# Reading a nanobody interface on bleomycin resistance protein

Target, a bacterial bleomycin resistance protein: MTETFTAVPILRIFDEATALAFYRDFLGFVIDWRHQTGDQGPVYLQISRNGMRLHLTGHHGDCTPGSTVFVAATGLAAYHADLTAKDYPFNRPGLEPAPWGGMVMEVTDPFANRLRFWEEETQK

Starting nanobody (VHH): EVQLVESGGGLVQTGDSLRLSCAASGSISSYFWVAWFRQAPGKQRELVAYVLSDGSTWYADFAKVRFTISRDTAKQTVYLQMSSLRPEDTAVYYCAVGITSRTYWGQGTQVTVSS

Predicted complex (target, then binder):
Amino acid sequence: MTETFTAVPILRIFDEATALAFYRDFLGFVIDWRHQTGDQGPVYLQISRNGMRLHLTGHHGDCTPGSTVFVAATGLAAYHADLTAKDYPFNRPGLEPAPWGGMVMEVTDPFANRLRFWEEETQK
Amino acid sequence: EVQLVESGGGLVQTGDSLRLSCAASGSISSYFWVAWFRQAPGKQRELVAYVLSDGSTWYADFAKVRFTISRDTAKQTVYLQMSSLRPEDTAVYYCAVGITSRTYWGQGTQVTVSS
Repeated sequence: MTETFTAVPILRIFDEATALAFYRDFLGFVIDWRHQTGDQGPVYLQISRNGMRLHLTGHHGDCTPGSTVFVAATGLAAYHADLTAKDYPFNRPGLEPAPWGGMVMEVTDPFANRLRFWEEETQK
Repeated sequence: EVQLVESGGGLVQTGDSLRLSCAASGSISSYFWVAWFRQAPGKQRELVAYVLSDGSTWYADFAKVRFTISRDTAKQTVYLQMSSLRPEDTAVYYCAVGITSRTYWGQGTQVTVSS
């Protein structure tokens, strides 16, 4: 088997509690591990859901806000329904047709990072 | 322990300018970053702008042209100069600072922009 590579996006955060309210409590990610540089340094986390992994960094040198992560998805309508059913009063995402085909759900976190979920249209 | 007190909010009309102030109890030159966030009714808190210890700044797209973050280390104060205000800018504005791994938040100041 040939060596494979898997990319893990790194997103800038400014407050761990605020980030976890969005990623863990709303989007349903789990915390895989948490690391803190030294006694008082910035936090660095890995979060995941259904095969997708992200890193959340408090280090200002790792990245800047404003990035978008494109996420190829299946079952997007069910995920959107799950999010819509939650008692999370902010930034409820829509589920819209993409100009290039399929369906898109875009969410923006409190730090200007975006996840753009896209599901290819099933042919019938 | 860090205390942050925002001021300068109020009711203004579309097109007006406001300067928000955030007075810090400690030395702001020692902070890793200083930032402004805002939270409109029924919406999540969102980052507006930040300045790092090296002086570099960042602005959200809605703020890039109209808002300026700055700091005055002699007064231990952080500012957000807002111009060309719109009804969409109506929110509670919070200043926040990062010293170590901890983020400290102010209590917020209300900005209301009428049409």

In the starting model, the binder's W33, F37, L47 and Y50 gathered around target F14. Its CDR2 reached target H60 and P65, its CDR3 lay along target D15, Q36 and Q40, and framework Q44 met the target around N91 and D109. Numbering is sequential along each chain, rather than by an antibody scheme.

All structures here were computer models, and the binding effects were predicted by scoring them, not measured. Each mutant of the nanobody was compared with the parent sequence, meaning the best design up to that point.

## The CDR3 tip and the CDR2 face

The first mutation was S101L. The serine hydrogen-bonded to target Q36 and paired its backbone with target Q40. The mutant was predicted to bind far more weakly, and no reliable pose emerged. Leucine probably needed more room than this tight, polar spot offered.

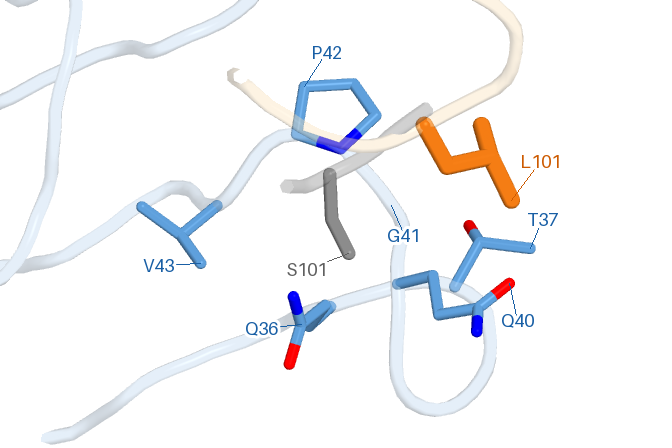
S101L beside target Q36, Q40 and G41, with the old side chain gray, the new one orange and target residues blue. Dashes in these pictures mark polar contacts in a single prediction; some don't hold up in repeat predictions, and the text doesn't count them.

S29D, Y50R and W58Y came together. S29 had no steady partner, Y50 rested on target F14 and P65, and W58 on target P65 and A112. Predicted affinity decreased sharply. The nanobody docked differently, with R50 salt-bridged to target E120 and bonded to the backbone of target W100, and Y58 against target E121 and Q123. Changing both aromatics may have loosened its hold on the original site.

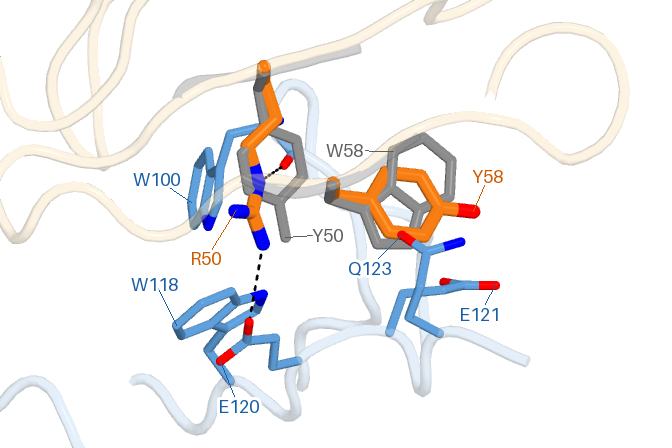
Y50R and W58Y near target W100, E120, E121 and Q123, with the old binder overlaid on the new pose.

S29D was then tested alone, replacing that same unengaged CDR1 serine. It was predicted to be tolerated, with essentially no change, and was not kept. The aspartate found no partner either, which pointed to positions 50 and 58 as the source of the previous loss.

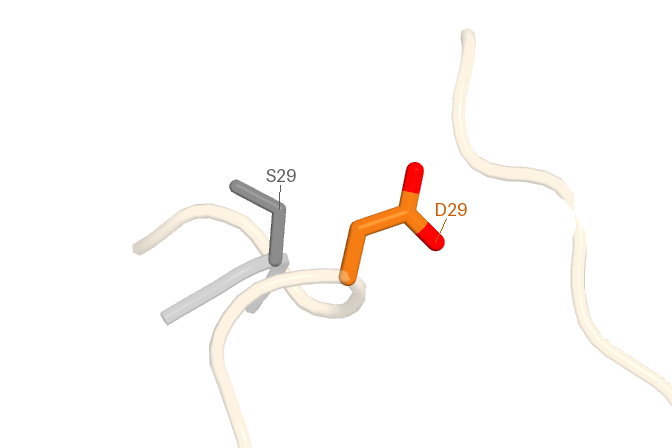
S29D, with no target residue near enough to draw.

Another mutant combined Y50F, S101T and T103S. Y50 lay on target F14 and P65, S101 bonded to target Q36 and Q40, and T103 bonded to the backbone of target F14 while touching D15. The set was predicted to be severely damaging and gave no dependable pose. Each swap looked conservative, but together they altered several contact points, and the blame could not be divided.

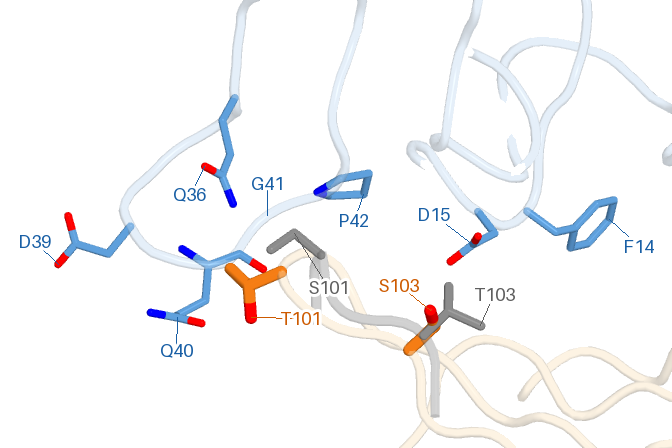
S101T and T103S near target F14, D15, Q36 and Q40, with the mutant overlaid on the earlier pose.

Y50E, L52R and T100D replaced residues that packed, respectively, on target F14 and P65, on H60, and on Q40. This mutant was predicted to bind more tightly and became the parent sequence. E50 formed a salt bridge with target R12 and still touched F14. R52 lay on target H60 and bonded to its backbone, while D100 stayed against target Q40. The new polar pairings plausibly outweighed placing R52 near the like charge of target R12, though no single mutation could be credited.

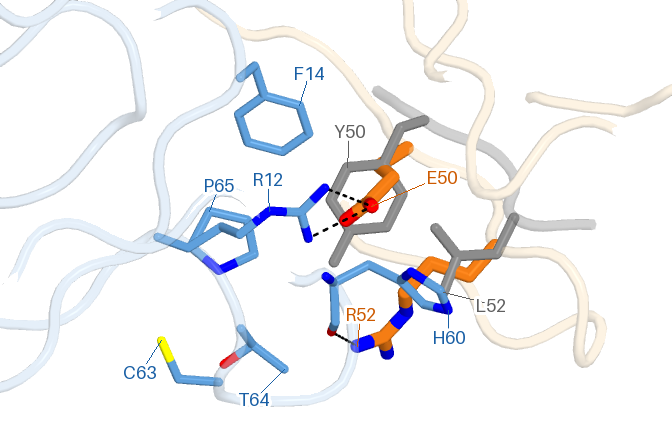
Y50E and L52R among target R12, F14, H60 and P65.

## Around target F14 and H60

W33D exchanged a CDR1 tryptophan that packed against target F14. The predicted damage was large, and the model could not settle on a pose. A short, charged side chain was likely a poor substitute for a broad ring against phenylalanine.

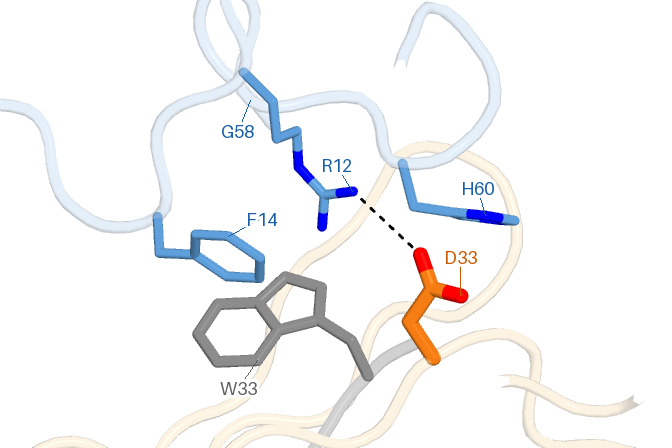
W33D near target R12, F14 and H60.

W33Y put a different aromatic in place of the same F14-facing tryptophan. Predicted affinity decreased, though less than with aspartate. Y33 touched target F14 and H60, but binder T103 lost its bond to the F14 backbone. The smaller ring seemed to do only part of tryptophan's job.

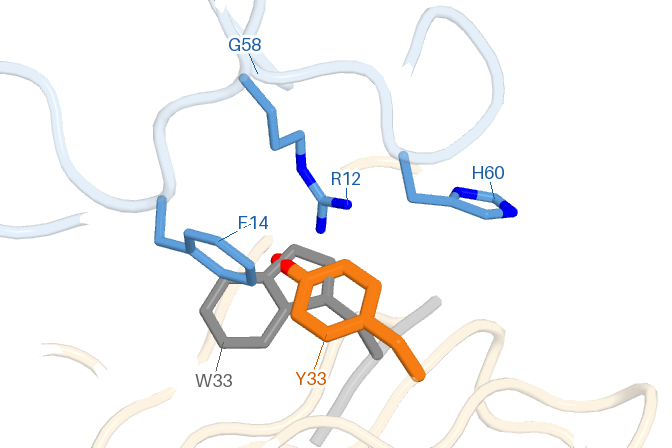
W33Y near target F14, G58 and H60.

R52Y replaced the arginine that lay on target H60, bonded to its backbone and sat close to target R12. Much weaker binding was predicted. Tyrosine kept the packing on H60 but not the hydrogen bond, suggesting that arginine's reach and donor groups were worth more than relief from the neighboring positive charge.

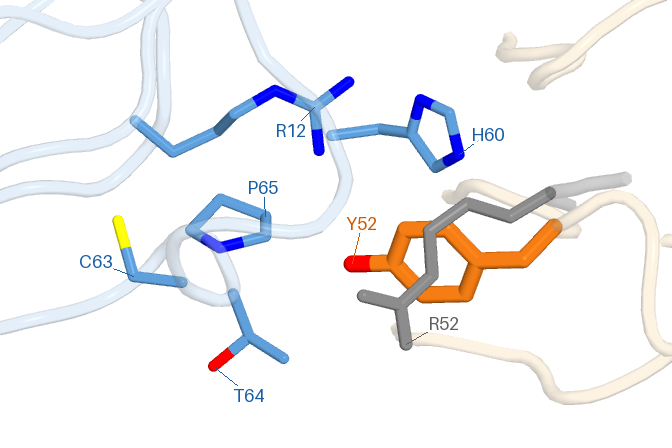
R52Y near target R12, H60 and C63.

## The CDR3 turn and the CDR2 strands

S101G removed a side chain from the CDR3 tip, where serine bonded to target Q36 and Q40 and touched G41. The mutation was predicted to be advantageous and was carried forward. G101 only brushed target Q40, G41 and P42, but binder D100 gained a backbone-to-backbone bond with G41. Glycine probably let the turn settle against the target loop, consistent with the predicted cost of bulky leucine here.

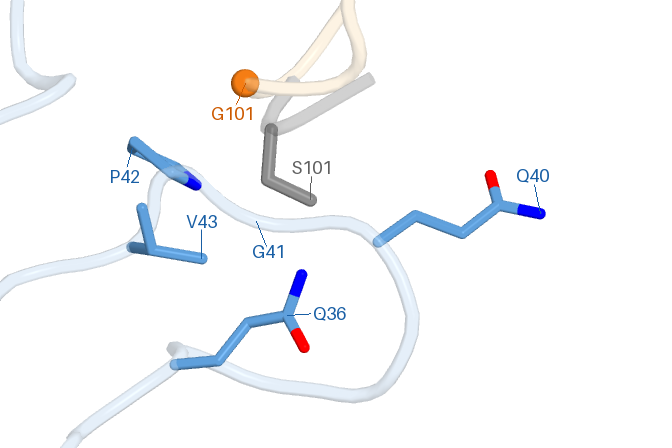
S101G beside target Q36, Q40, G41 and P42.

R52L restored the starting leucine in place of an arginine that now bonded to the backbones of target H60 and C63 and packed on H60. Predicted affinity fell steeply. L52 made no lasting contact, and binder D100 and R102 lost their contacts with target G41 and Q40. As with tyrosine, losing arginine's hydrogen bonds was a likely cause.

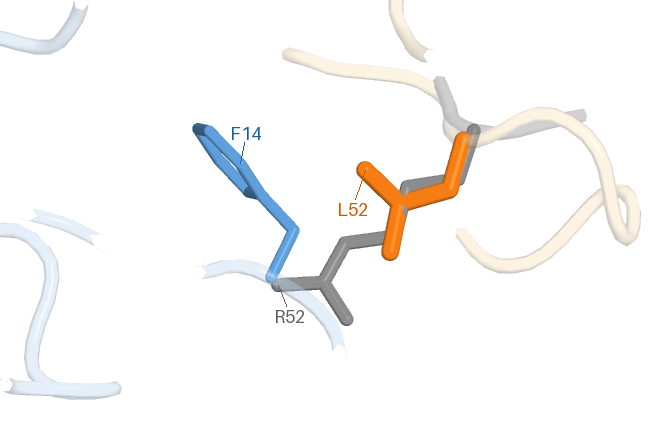
R52L with target F14, the old binder overlaid on the new pose.

W58M changed a tryptophan that covered target P65 and A112 and bonded to the P65 backbone. This mutant was predicted to bind far more weakly. Methionine retained only the packing on P65. Binder R52 came off target H60, and binder Q44 gave up its bonds to target T108 and D109 while gaining contact with Y88. The rigid indole, which can both stack on proline and donate a hydrogen bond, apparently helped seat the whole face.

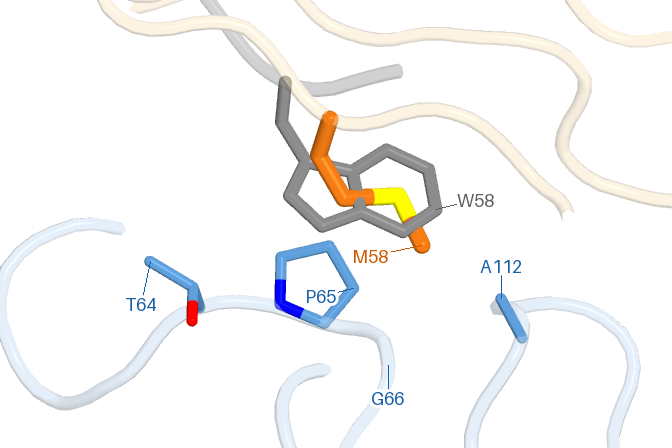
W58M near target T64, P65, G66 and A112.

D100W replaced the aspartate whose backbone paired with target G41. It was predicted to be highly damaging. Despite its size, the tryptophan merely grazed target Q40, G41 and P42, and binder G101 paired with the Q40 backbone instead. This loop seemed to offer no pocket for a large ring.

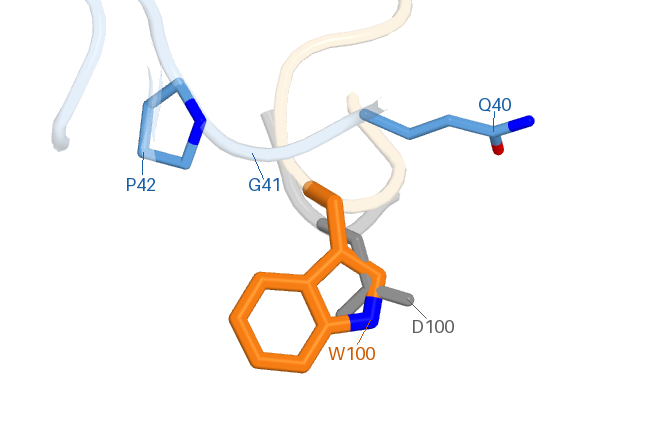
D100W beside target Q40, G41 and P42.

E50Y, R52Y and W58Y were made together. E50 had paired with target R12 and touched F14, R52 had held target H60 and C63, and W58 had covered target P65 and A112. A large decrease in affinity was predicted, with no trustworthy pose. Tyrosine is common in antibody interfaces, but here it presumably could not replace such specific interactions. R52Y alone had already been costly in an earlier parent sequence.

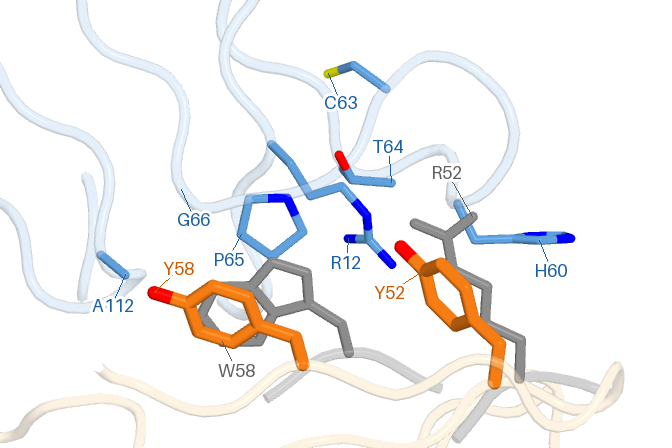
R52Y and W58Y near target R12, H60, P65 and A112.

## CDR1 and the sides of CDR3

A35T, E50L and R102I altered an alanine touching target F14, the glutamate paired with target R12, and an arginine resting on target Q40. The mutant was predicted to bind much more weakly, and its placement was uncertain. Losing the salt bridge or crowding F14 could have been responsible, but the mutations were not separated.

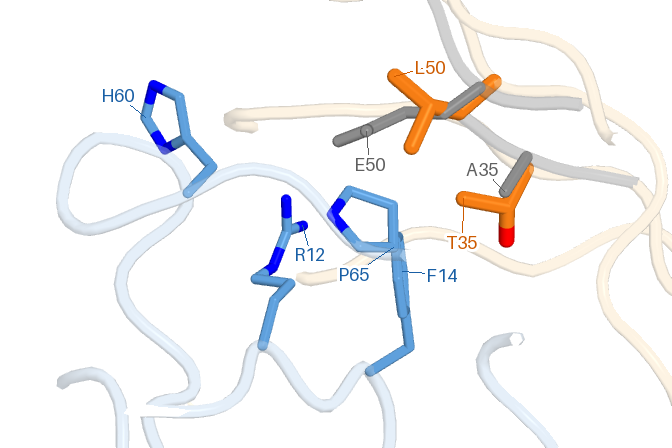
E50L and A35T near target R12 and F14, with the mutant overlaid on the earlier pose.

F32Y added a hydroxyl to a ring that packed on target H60. Predicted affinity increased, and this became the new parent sequence. Y32 kept that packing, bonded to the H60 backbone and reached target P42. Binder S53 also bonded to H60, G101 paired with target Q40, and T103 packed on target D15. In exchange, binder R52 lost its bond to the H60 backbone, D100 its bond to target G41, and R102 its contact with Q40. The hydroxyl likely helped by adding a polar anchor without sacrificing the ring.

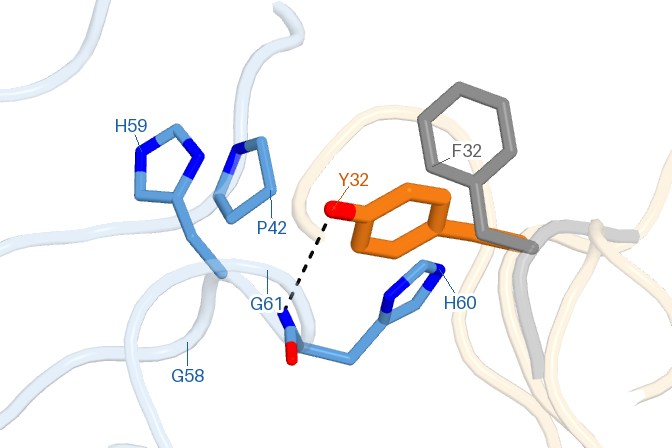
F32Y near target P42, H59, H60 and G61.

A35L enlarged the small side chain tucked against target F14. The predicted loss of affinity was large. Leucine still touched F14, but binder F37 no longer did, Y32 left target P42, and Q44 lost its bond to target D109. The extra bulk probably wedged the surfaces apart.

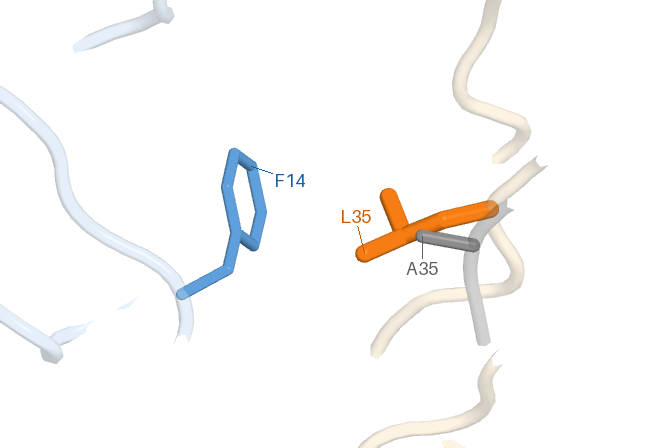
A35L against target F14.

D100A trimmed an aspartate that by now only skimmed target D39 and Q40. Weaker binding was predicted. Alanine packed on Q40, and binder Q44 gained contacts with target Y88 and P110, so the contacts did not explain the decrease.

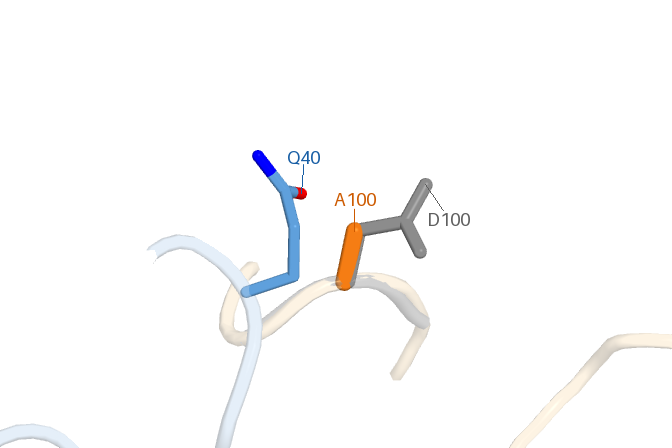
D100A beside target Q40.

T103R replaced the threonine that bonded to the backbone of target F14 and packed on D15. The mutation was predicted to be strongly damaging. Arginine formed a salt bridge with target D15, but the backbone bond disappeared and binder W105 lost its packing on D15. The new charge pair evidently did not repay the loss of a close fit.

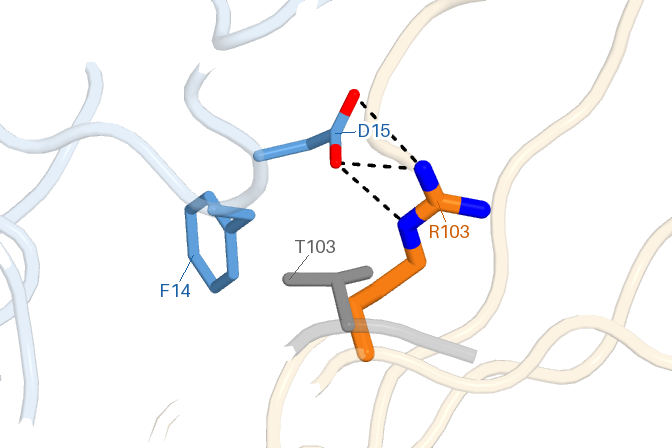
T103R near target F14 and D15.

## The resulting interface

The best design overall carried F32Y, Y50E, L52R, T100D and S101G. It had a confidently modelled interface and was predicted to bind far more tightly than the starting nanobody.

Final sequence: EVQLVESGGGLVQTGDSLRLSCAASGSISSYYWVAWFRQAPGKQRELVAEVRSDGSTWYADFAKVRFTISRDTAKQTVYLQMSSLRPEDTAVYYCAVGIDGRTYWGQGTQVTVSS

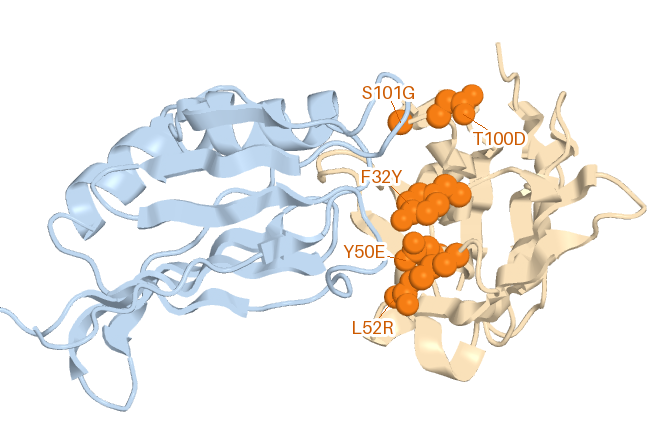
The final complex, with the target pale blue, the binder pale orange and side chains that differ from the start as orange spheres.

The predictions favored a close hydrophobic fit around target F14, with a large ring at binder W33, a small side chain at A35, and F37 and L47 completing the patch. Beside it, they favored the binder's acidic E50 facing target R12, its R52 and hydroxyl-bearing Y32 at target H60, and its W58 over target P65 and A112. In CDR3, they preferred aspartate at 100 and glycine at 101 along the target's Q40 loop, and threonine at 103 against the target's F14 backbone. Binder Q44 and W105 also contributed contacts but were never varied.

The models argued against added bulk at binder positions 35, 100, 101 and 103, against shrinking W33 or W58, and against trading R52 for leucine or tyrosine. A new salt bridge was not enough when the surrounding packing and backbone hydrogen bonds were lost to make it.